# A nanobody against a GxxExxY protein

The nanobody covers a patch of strand and loop on a bacterial GxxExxY protein. Here, nonpolar methionine, proline and phenylalanine side chains lie among aspartates, lysines and exposed backbone.

Target sequence: MDGMNLETATETIIGIGYAVMNEVGCGLREKAYENAMVREFQLRSIPYDQQKAYPVYYKDTQVDLLIPDLVVFDKVVIDTKTIKFISDRELAEMLTYLKVTKLPAGLILNFGNPKVEVKRIHPLR

Starting nanobody, the first lead: QVQLQESGGGLVQPGGSLRLSCAASGFTFDVYYMSWVRQAPGEGREWVSRINGTGDSTYYADSVKGRFTIARDNVKNTLYLLMDSLKSDDTAVYYCARGLTSSSSQSNFDYWGQGTQVTVSS

Folding the sequences together gives this model.
Amino acid sequence: MDGMNLETATETIIGIGYAVMNEVGCGLREKAYENAMVREFQLRSIPYDQQKAYPVYYKDTQVDLLIPDLVVFDKVVIDTKTIKFISDRELAEMLTYLKVTKLPAGLILNFGNPKVEVKRIHPLR
Amino acid sequence: QVQLQESGGGLVQPGGSLRLSCAASGFTFDVYYMSWVRQAPGEGREWVSRINGTGDSTYYADSVKGRFTIARDNVKNTLYLLMDSLKSDDTAVYYCARGLTSSSSQSNFDYWGQGTQVTVSS
Repeated sequence: MDGMNLETATETIIGIGYAVMNEVGCGLREKAYENAMVREFQLRSIPYDQQKAYPVYYKDTQVDLLIPDLVVFDKVVIDTKTIKFISDRELAEMLTYLKVTKLPAGLILNFGNPKVEVKRIHPLR
Repeated sequence: QVQLQESGGGLVQPGGSLRLSCAASGFTFDVYYMSWVRQAPGEGREWVSRINGTGDSTYYADSVKGRFTIARDNVKNTLYLLMDSLKSDDTAVYYCARGLTSSSSQSNFDYWGQGTQVTVSS
């Protein structure tokens, strides 16, 4: 039995990002867009976790706690931003998220401008 | 249409073992948290165990840790609960439930099976 395709999952989430921007517009704090997306997930019965903590280990010792904004469909790490543009810094951060969580895909959604900027990231092998 | 159907309950002696199954249909099984929840006679529902979509993260109530194992088969769309070292306190109807988040709160579960009876004779 086939599970949900990653392309379908990411396109659904991106569509929700556009719906949020169309409804509320740019200019709010980052947390507002994160929470608006959560509300859409709830209304659409989309499975998600918000601010779920992932331990980071160095050998046998926990050295940090990594907390992505959202994990959706139990497959996609979402990072919501309100910045001028998505740079290599944000991409590197998402690659770290994917390495620690072992999830197959990441999305950076930037609500900092009237048009939502989107980056799709896949983990390194 | 979302459907969840439990099976594998029965009568067992203390110290015995059972495996419960929950057949899922009508939704994309591998993206949802799934839980087992039980209800003893005259009691409220008690969350027992949860497993994430891929099956690599499992969670247990303190009352069953070390004795119960949750598992899933995403090819067969089936959730399992392996119950070992059963006690009379484990006597209950066991429900399969679909969750929207990783929460064990009953408000998180949007679909439930009809339940399967587990009776541990004392």

Every structure and outcome here comes from computer prediction rather than an assay. Numbering is sequential along each chain, not by an antibody scheme, and residues belong to the nanobody unless marked as the target's.

## Asn52Ser + Ser102Gln

Is the Asn52Ser + Ser102Gln candidate predicted to bind more strongly than the starting design?

Result: No, more weakly. Originally, Asn52 in CDR2 grazes target Asp74, and Ser102 in CDR3 hydrogen-bonds to target Asp49 through backbone and side chain. The candidate has no reliable pose to show which change matters.

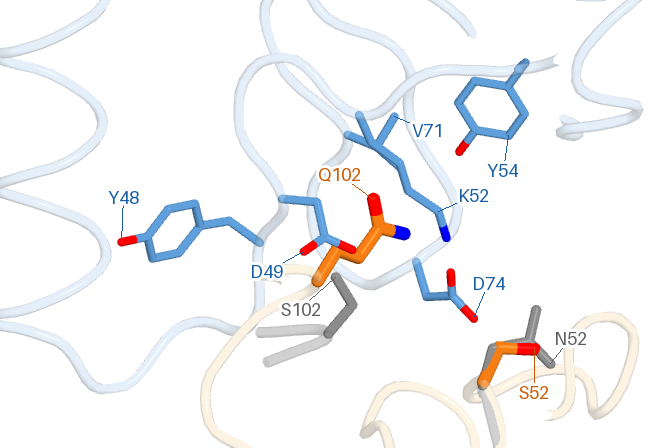
Asn52Ser + Ser102Gln overlaid on the starting pose, with old side chains gray, new ones orange and target residues, including Asp49 and Asp74, blue. Dashes in these pictures mark polar contacts in a single prediction; the description keeps to bonds found in a majority of the models.

## Thr28Ala + Val31Ala + Tyr59Asp

How does predicted affinity respond to Thr28Ala + Val31Ala + Tyr59Asp?

Result: It rises, making this the current lead. In CDR1, Ala28 keeps target Met4 but loses target Gly3, while Ala31 keeps target Phe73 but loses target Pro47 and Lys75. In CDR2, position 59 stops brushing target Lys52. A backbone hydrogen bond forms between Thr54 and target Asp74, and another, between Ser102 and target Asp49, disappears. Smaller side chains may let the loops settle differently.

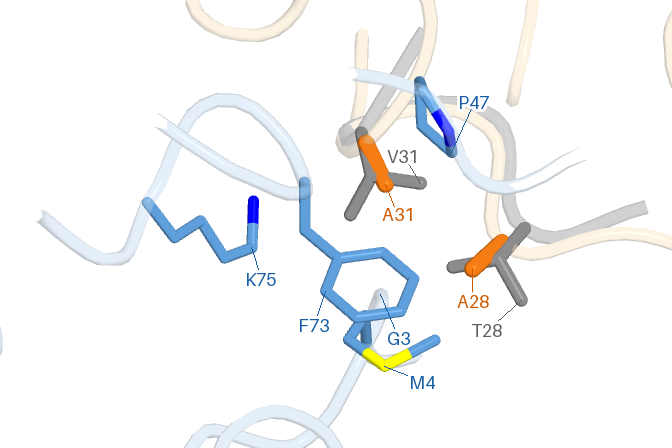
Thr28Ala + Val31Ala beside target Met4, Pro47 and Phe73.

## Gly53Pro + Leu100Ile

Would Gly53Pro + Leu100Ile help or hurt the modelled interaction?

Result: Hurt, badly. In the current lead, Gly53 in CDR2 and Leu100 in CDR3 make backbone hydrogen bonds to target Asp74 and Tyr48, respectively. No dependable pose emerges, but proline's ring or isoleucine's branching near the backbone could disturb these bonds.

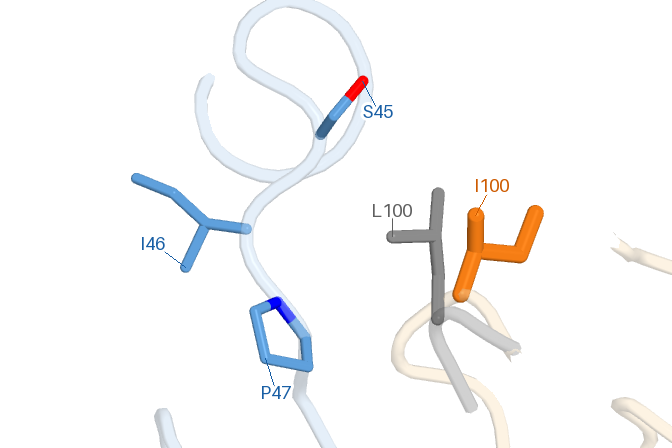
Leu100Ile overlaid on the lead's pose near target Ser45, Ile46 and Pro47.

## Ala31Phe + Asp59Tyr

Can Ala31Phe + Asp59Tyr be regarded as beneficial for predicted binding?

Result: No, it is detrimental. Phe31 reaches beyond target Phe73 to target Met4, Asn5 and Lys75, while position 59 stays unengaged. Ser102 regains its backbone bond, but Asp30 loses target Gly3 and Met4, and Thr54 loses its bond to target Asp74. The ring may gain contacts at its neighbours' expense.

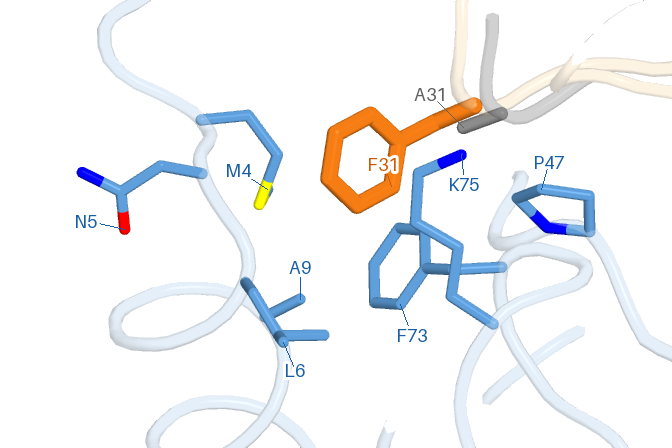
Ala31Phe among target Met4, Asn5, Phe73 and Lys75.

## Asp59Tyr + Ser104Asp

Would Asp59Tyr + Ser104Asp be worth keeping?

Result: No, predicted binding declines steeply. Neither position 59 nor CDR3 position 104 holds the target, before or after. Ser102 recovers its backbone bond to target Asp49 as Thr54 loses its own to target Asp74, but the contacts do not explain so large a drop.

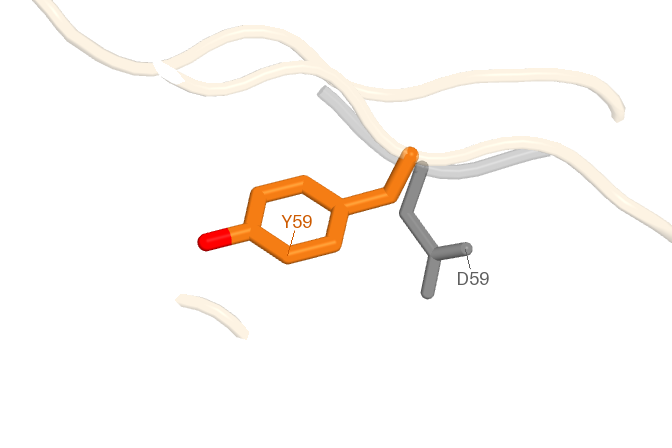
Asp59Tyr, with no target residue near enough to draw.

## Thr54Ser + Arg98Glu + Leu100Val

Is the nanobody improved by Thr54Ser + Arg98Glu + Leu100Val?

Result: It appears not; computed binding worsens greatly, and the pose is uncertain. In the current lead, Thr54 bonds to target Asp74, Leu100 rests against target Ser45, and Arg98 in CDR3 skims that serine. Reversing a charge or shortening the leucine might unsettle CDR3.

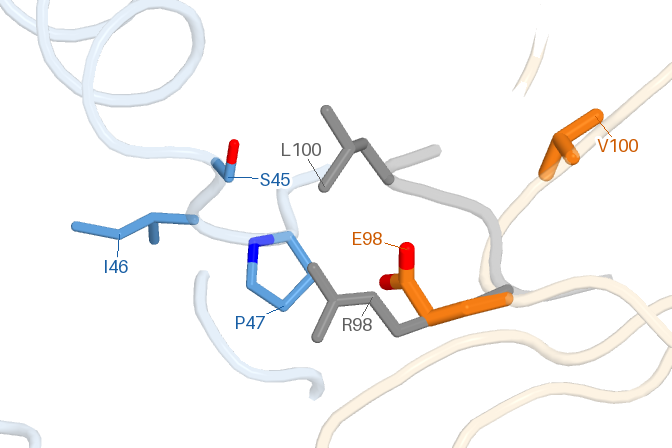
Arg98Glu + Leu100Val overlaid on the lead's pose by target Ser45 and Pro47.

## Ala31Leu + Gly53Pro + Thr58Ala

Is Ala31Leu + Gly53Pro + Thr58Ala expected to give a stronger binder than the current lead?

Result: No, a far weaker one that cannot be placed reliably. Thr58 in CDR2 has no stable contact to lose. Likelier causes are leucine crowding target Phe73, where Ala31 sits, or proline distorting the backbone that bonds to target Asp74.

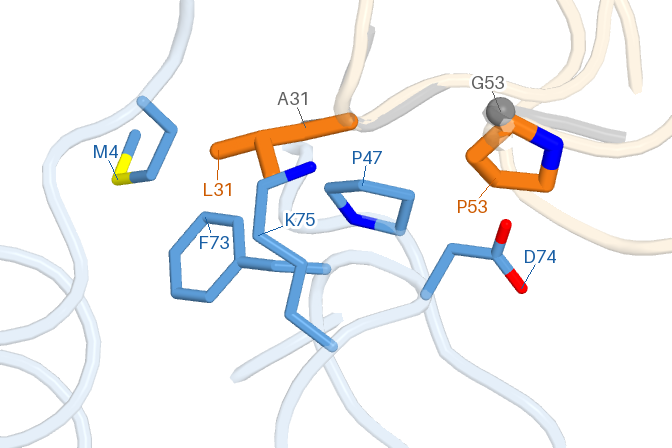
Ala31Leu + Gly53Pro overlaid on the lead's pose near target Phe73 and Asp74.

## Ala31Tyr + Tyr32Leu + Gly53Lys

What happens to predicted affinity with Ala31Tyr + Tyr32Leu + Gly53Lys?

Result: It falls sharply, leaving no trustworthy pose. Tyr32 in CDR1 lies against target Pro47 and hydrogen-bonds to the backbone of target Ser45, a bond leucine's side chain cannot make. New bulk beside target Phe73 and Asp74 may also contribute.

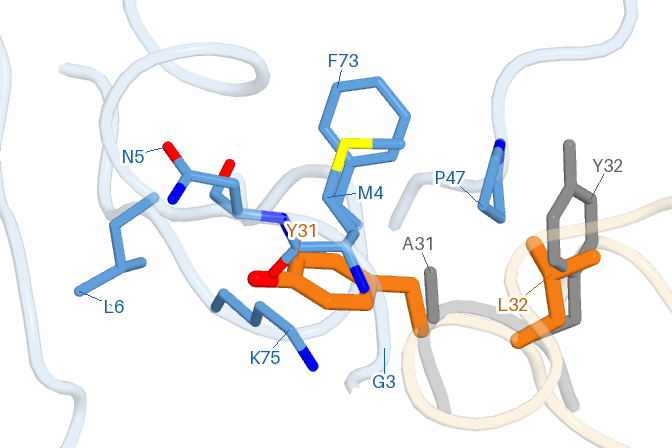
Ala31Tyr + Tyr32Leu overlaid on the lead's pose near target Met4, Pro47 and Phe73.

## Asp30Thr + Asn52Gly

Would Asp30Thr + Asn52Gly help or hurt predicted binding?

Result: Hurt, severely. In the current lead, Asp30 in CDR1 forms a salt bridge with target Lys75 and bonds to the backbone of target Met4, while Asn52 hydrogen-bonds to target Asp74. The new contacts are unresolved, but losing the charge, the amide or both plausibly accounts for the drop.

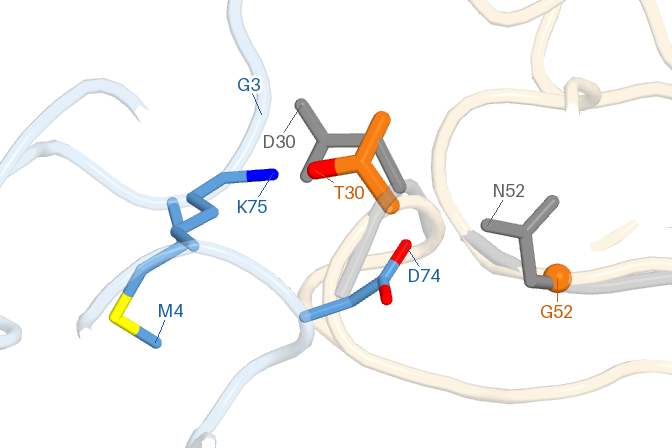
Asp30Thr + Asn52Gly overlaid on the lead's pose by target Met4, Asp74 and Lys75.

## Thr54Ser + Ser104Asp

Is Thr54Ser + Ser104Asp beneficial for modelled engagement of the target?

Result: Yes, and it becomes the current lead. Ser54 keeps the backbone bond to target Asp74, and position 104 still has no lasting contact, so the gain is unexplained. Both changes also occur in much weaker candidates above, which shows the risk of judging one change from a combination.

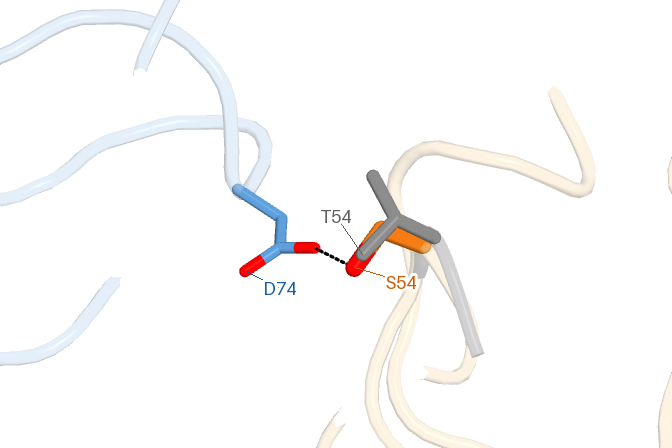
Thr54Ser beside target Asp74.

## Gly53Ala + Asp56Asn + Gln106Glu

Would Gly53Ala + Asp56Asn + Gln106Glu be worth adopting?

Result: No, expected binding declines greatly, with no convincing pose. In the current lead, neither Asp56 in CDR2 nor Gln106 in CDR3 steadily touches the target. Gly53 does, and its bond to target Asp74 may need a tight fit or backbone shape that suits glycine.

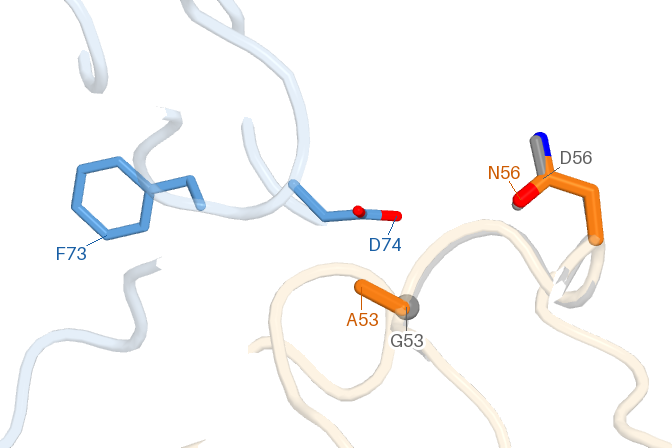
Gly53Ala + Asp56Asn overlaid on the lead's pose near target Phe73 and Asp74.

## Tyr32Leu + Leu100Ile

Does Tyr32Leu + Leu100Ile improve the nanobody?

Result: It appears not; predicted binding is far worse and the pose unclear. Both original residues meet target Ser45, Tyr32 by hydrogen bonding and Leu100 by packing. The replacements are nonpolar too, suggesting that this loop needs a particular shape or the tyrosine hydroxyl.

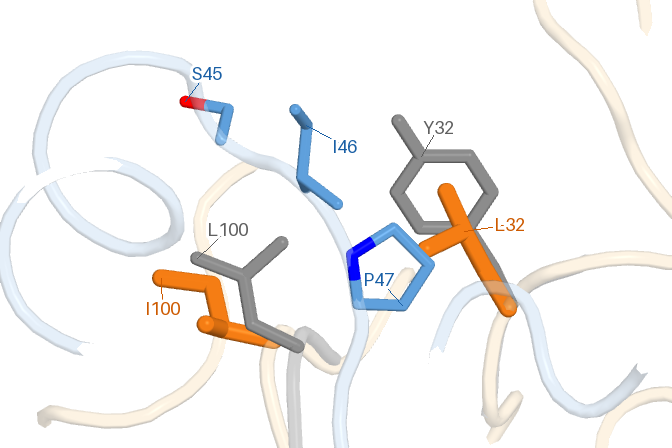
Tyr32Leu + Leu100Ile overlaid on the lead's pose by target Ser45 and Pro47.

## Gly53Val + Arg98Ser + Leu100Val

Is the Gly53Val + Arg98Ser + Leu100Val candidate modelled as stronger than the current lead?

Result: No, much weaker, and its placement is unreliable. Branched valines replace residues whose backbones bond to target Asp74 and Tyr48, possibly straining either site. Losing Arg98, which lightly touches target Ser45, could also matter.

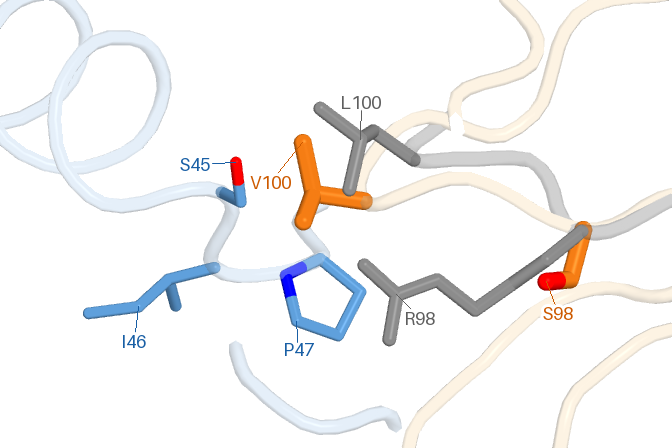
Arg98Ser + Leu100Val overlaid on the lead's pose near target Ser45 and Pro47.

## Ser54Arg + Asp104Ser

How does Ser54Arg + Asp104Ser affect predicted affinity?

Result: It rises, and this candidate becomes the current lead. Arg54 keeps the backbone bond to target Asp74 and adds a salt bridge to it. It also lies against target Asp74 and Leu103 and hydrogen-bonds to the backbones of target Thr101 and Lys102. Position 104 remains free, and Asp30 loses a backbone bond to target Lys75. With Ser104 restored, only Arg54 distinguishes this design from the earlier Thr28Ala + Val31Ala + Tyr59Asp lead, so its reach and positive charge probably supply the gain.

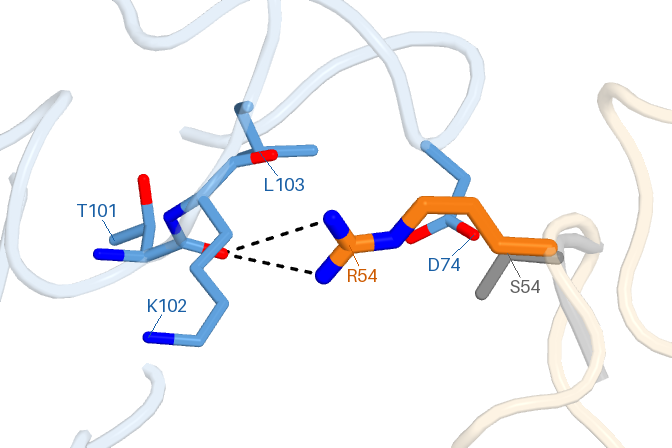
Ser54Arg among target Asp74, Thr101, Lys102 and Leu103.

## Ala28Thr + Arg54Asn

Would Ala28Thr + Arg54Asn help or hurt the computed interaction?

Result: Hurt, by a wide margin. Asn54, shorter and neutral, keeps none of arginine's contacts, and Thr28 only grazes target Met4. Ser102 bonds to target Asp49 again, but Asp30 loses its bond to target Met4, and Ala31 and Asn52 lose their packing. Either change may contribute.

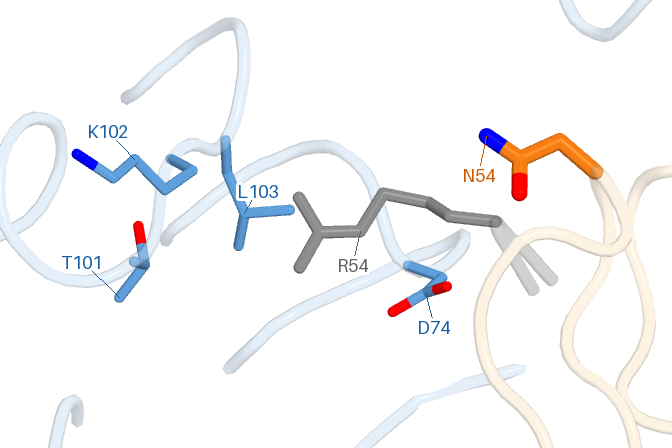
Arg54Asn near target Asp74, Thr101, Lys102 and Leu103.

## Tyr32Phe + Asn52Asp

Can Tyr32Phe + Asn52Asp be considered beneficial for predicted binding?

Result: No, it is highly detrimental, and no credible pose emerges. Phenylalanine lacks the hydroxyl that bonds to target Ser45, while Asp52 would put a negative charge beside target Asp74. A lost bond, repulsion or both could be responsible.

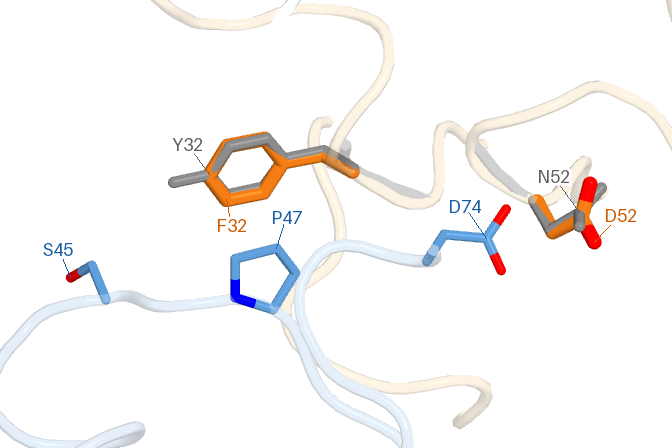
Tyr32Phe + Asn52Asp overlaid on the lead's pose by target Ser45, Pro47 and Asp74.

## What this target wants

The best design carries Thr28Ala + Val31Ala + Thr54Arg + Tyr59Asp. Its interface is confidently modelled, and it is predicted to bind far better than the starting design.

Its sequence: QVQLQESGGGLVQPGGSLRLSCAASGFAFDAYYMSWVRQAPGEGREWVSRINGRGDSTDYADSVKGRFTIARDNVKNTLYLLMDSLKSDDTAVYYCARGLTSSSSQSNFDYWGQGTQVTVSS

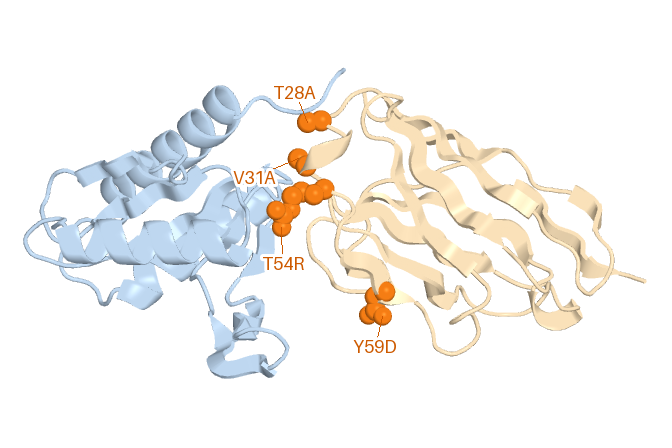
The final complex, with the target pale blue, the nanobody pale orange and side chains that differ from the start as orange spheres.

The predictions favor a CDR2 built around target Asp74: a neutral hydrogen-bonding asparagine at 52, glycine at 53 and a long, positive arginine at 54. In CDR1, they favor small residues at 28 and 31 against target Met4 and Phe73, an acidic residue at 30 for target Lys75, and tyrosine at 32 for target Ser45 and Pro47. Leu100 covers that same loop and pairs its backbone with target Tyr48. The nanobody's Tyr33 bonds to target Asp49 and Lys52, and its Thr101 rests on target Tyr48, though neither is varied.

The predictions disfavor candidates with bulk at 31, tyrosine restored at 59, or replacements for Asp30, Tyr32, Asn52, Gly53, Arg54, Arg98 or Leu100, even conservative ones. These changes are all tried in combination, so each individual warning is an inference.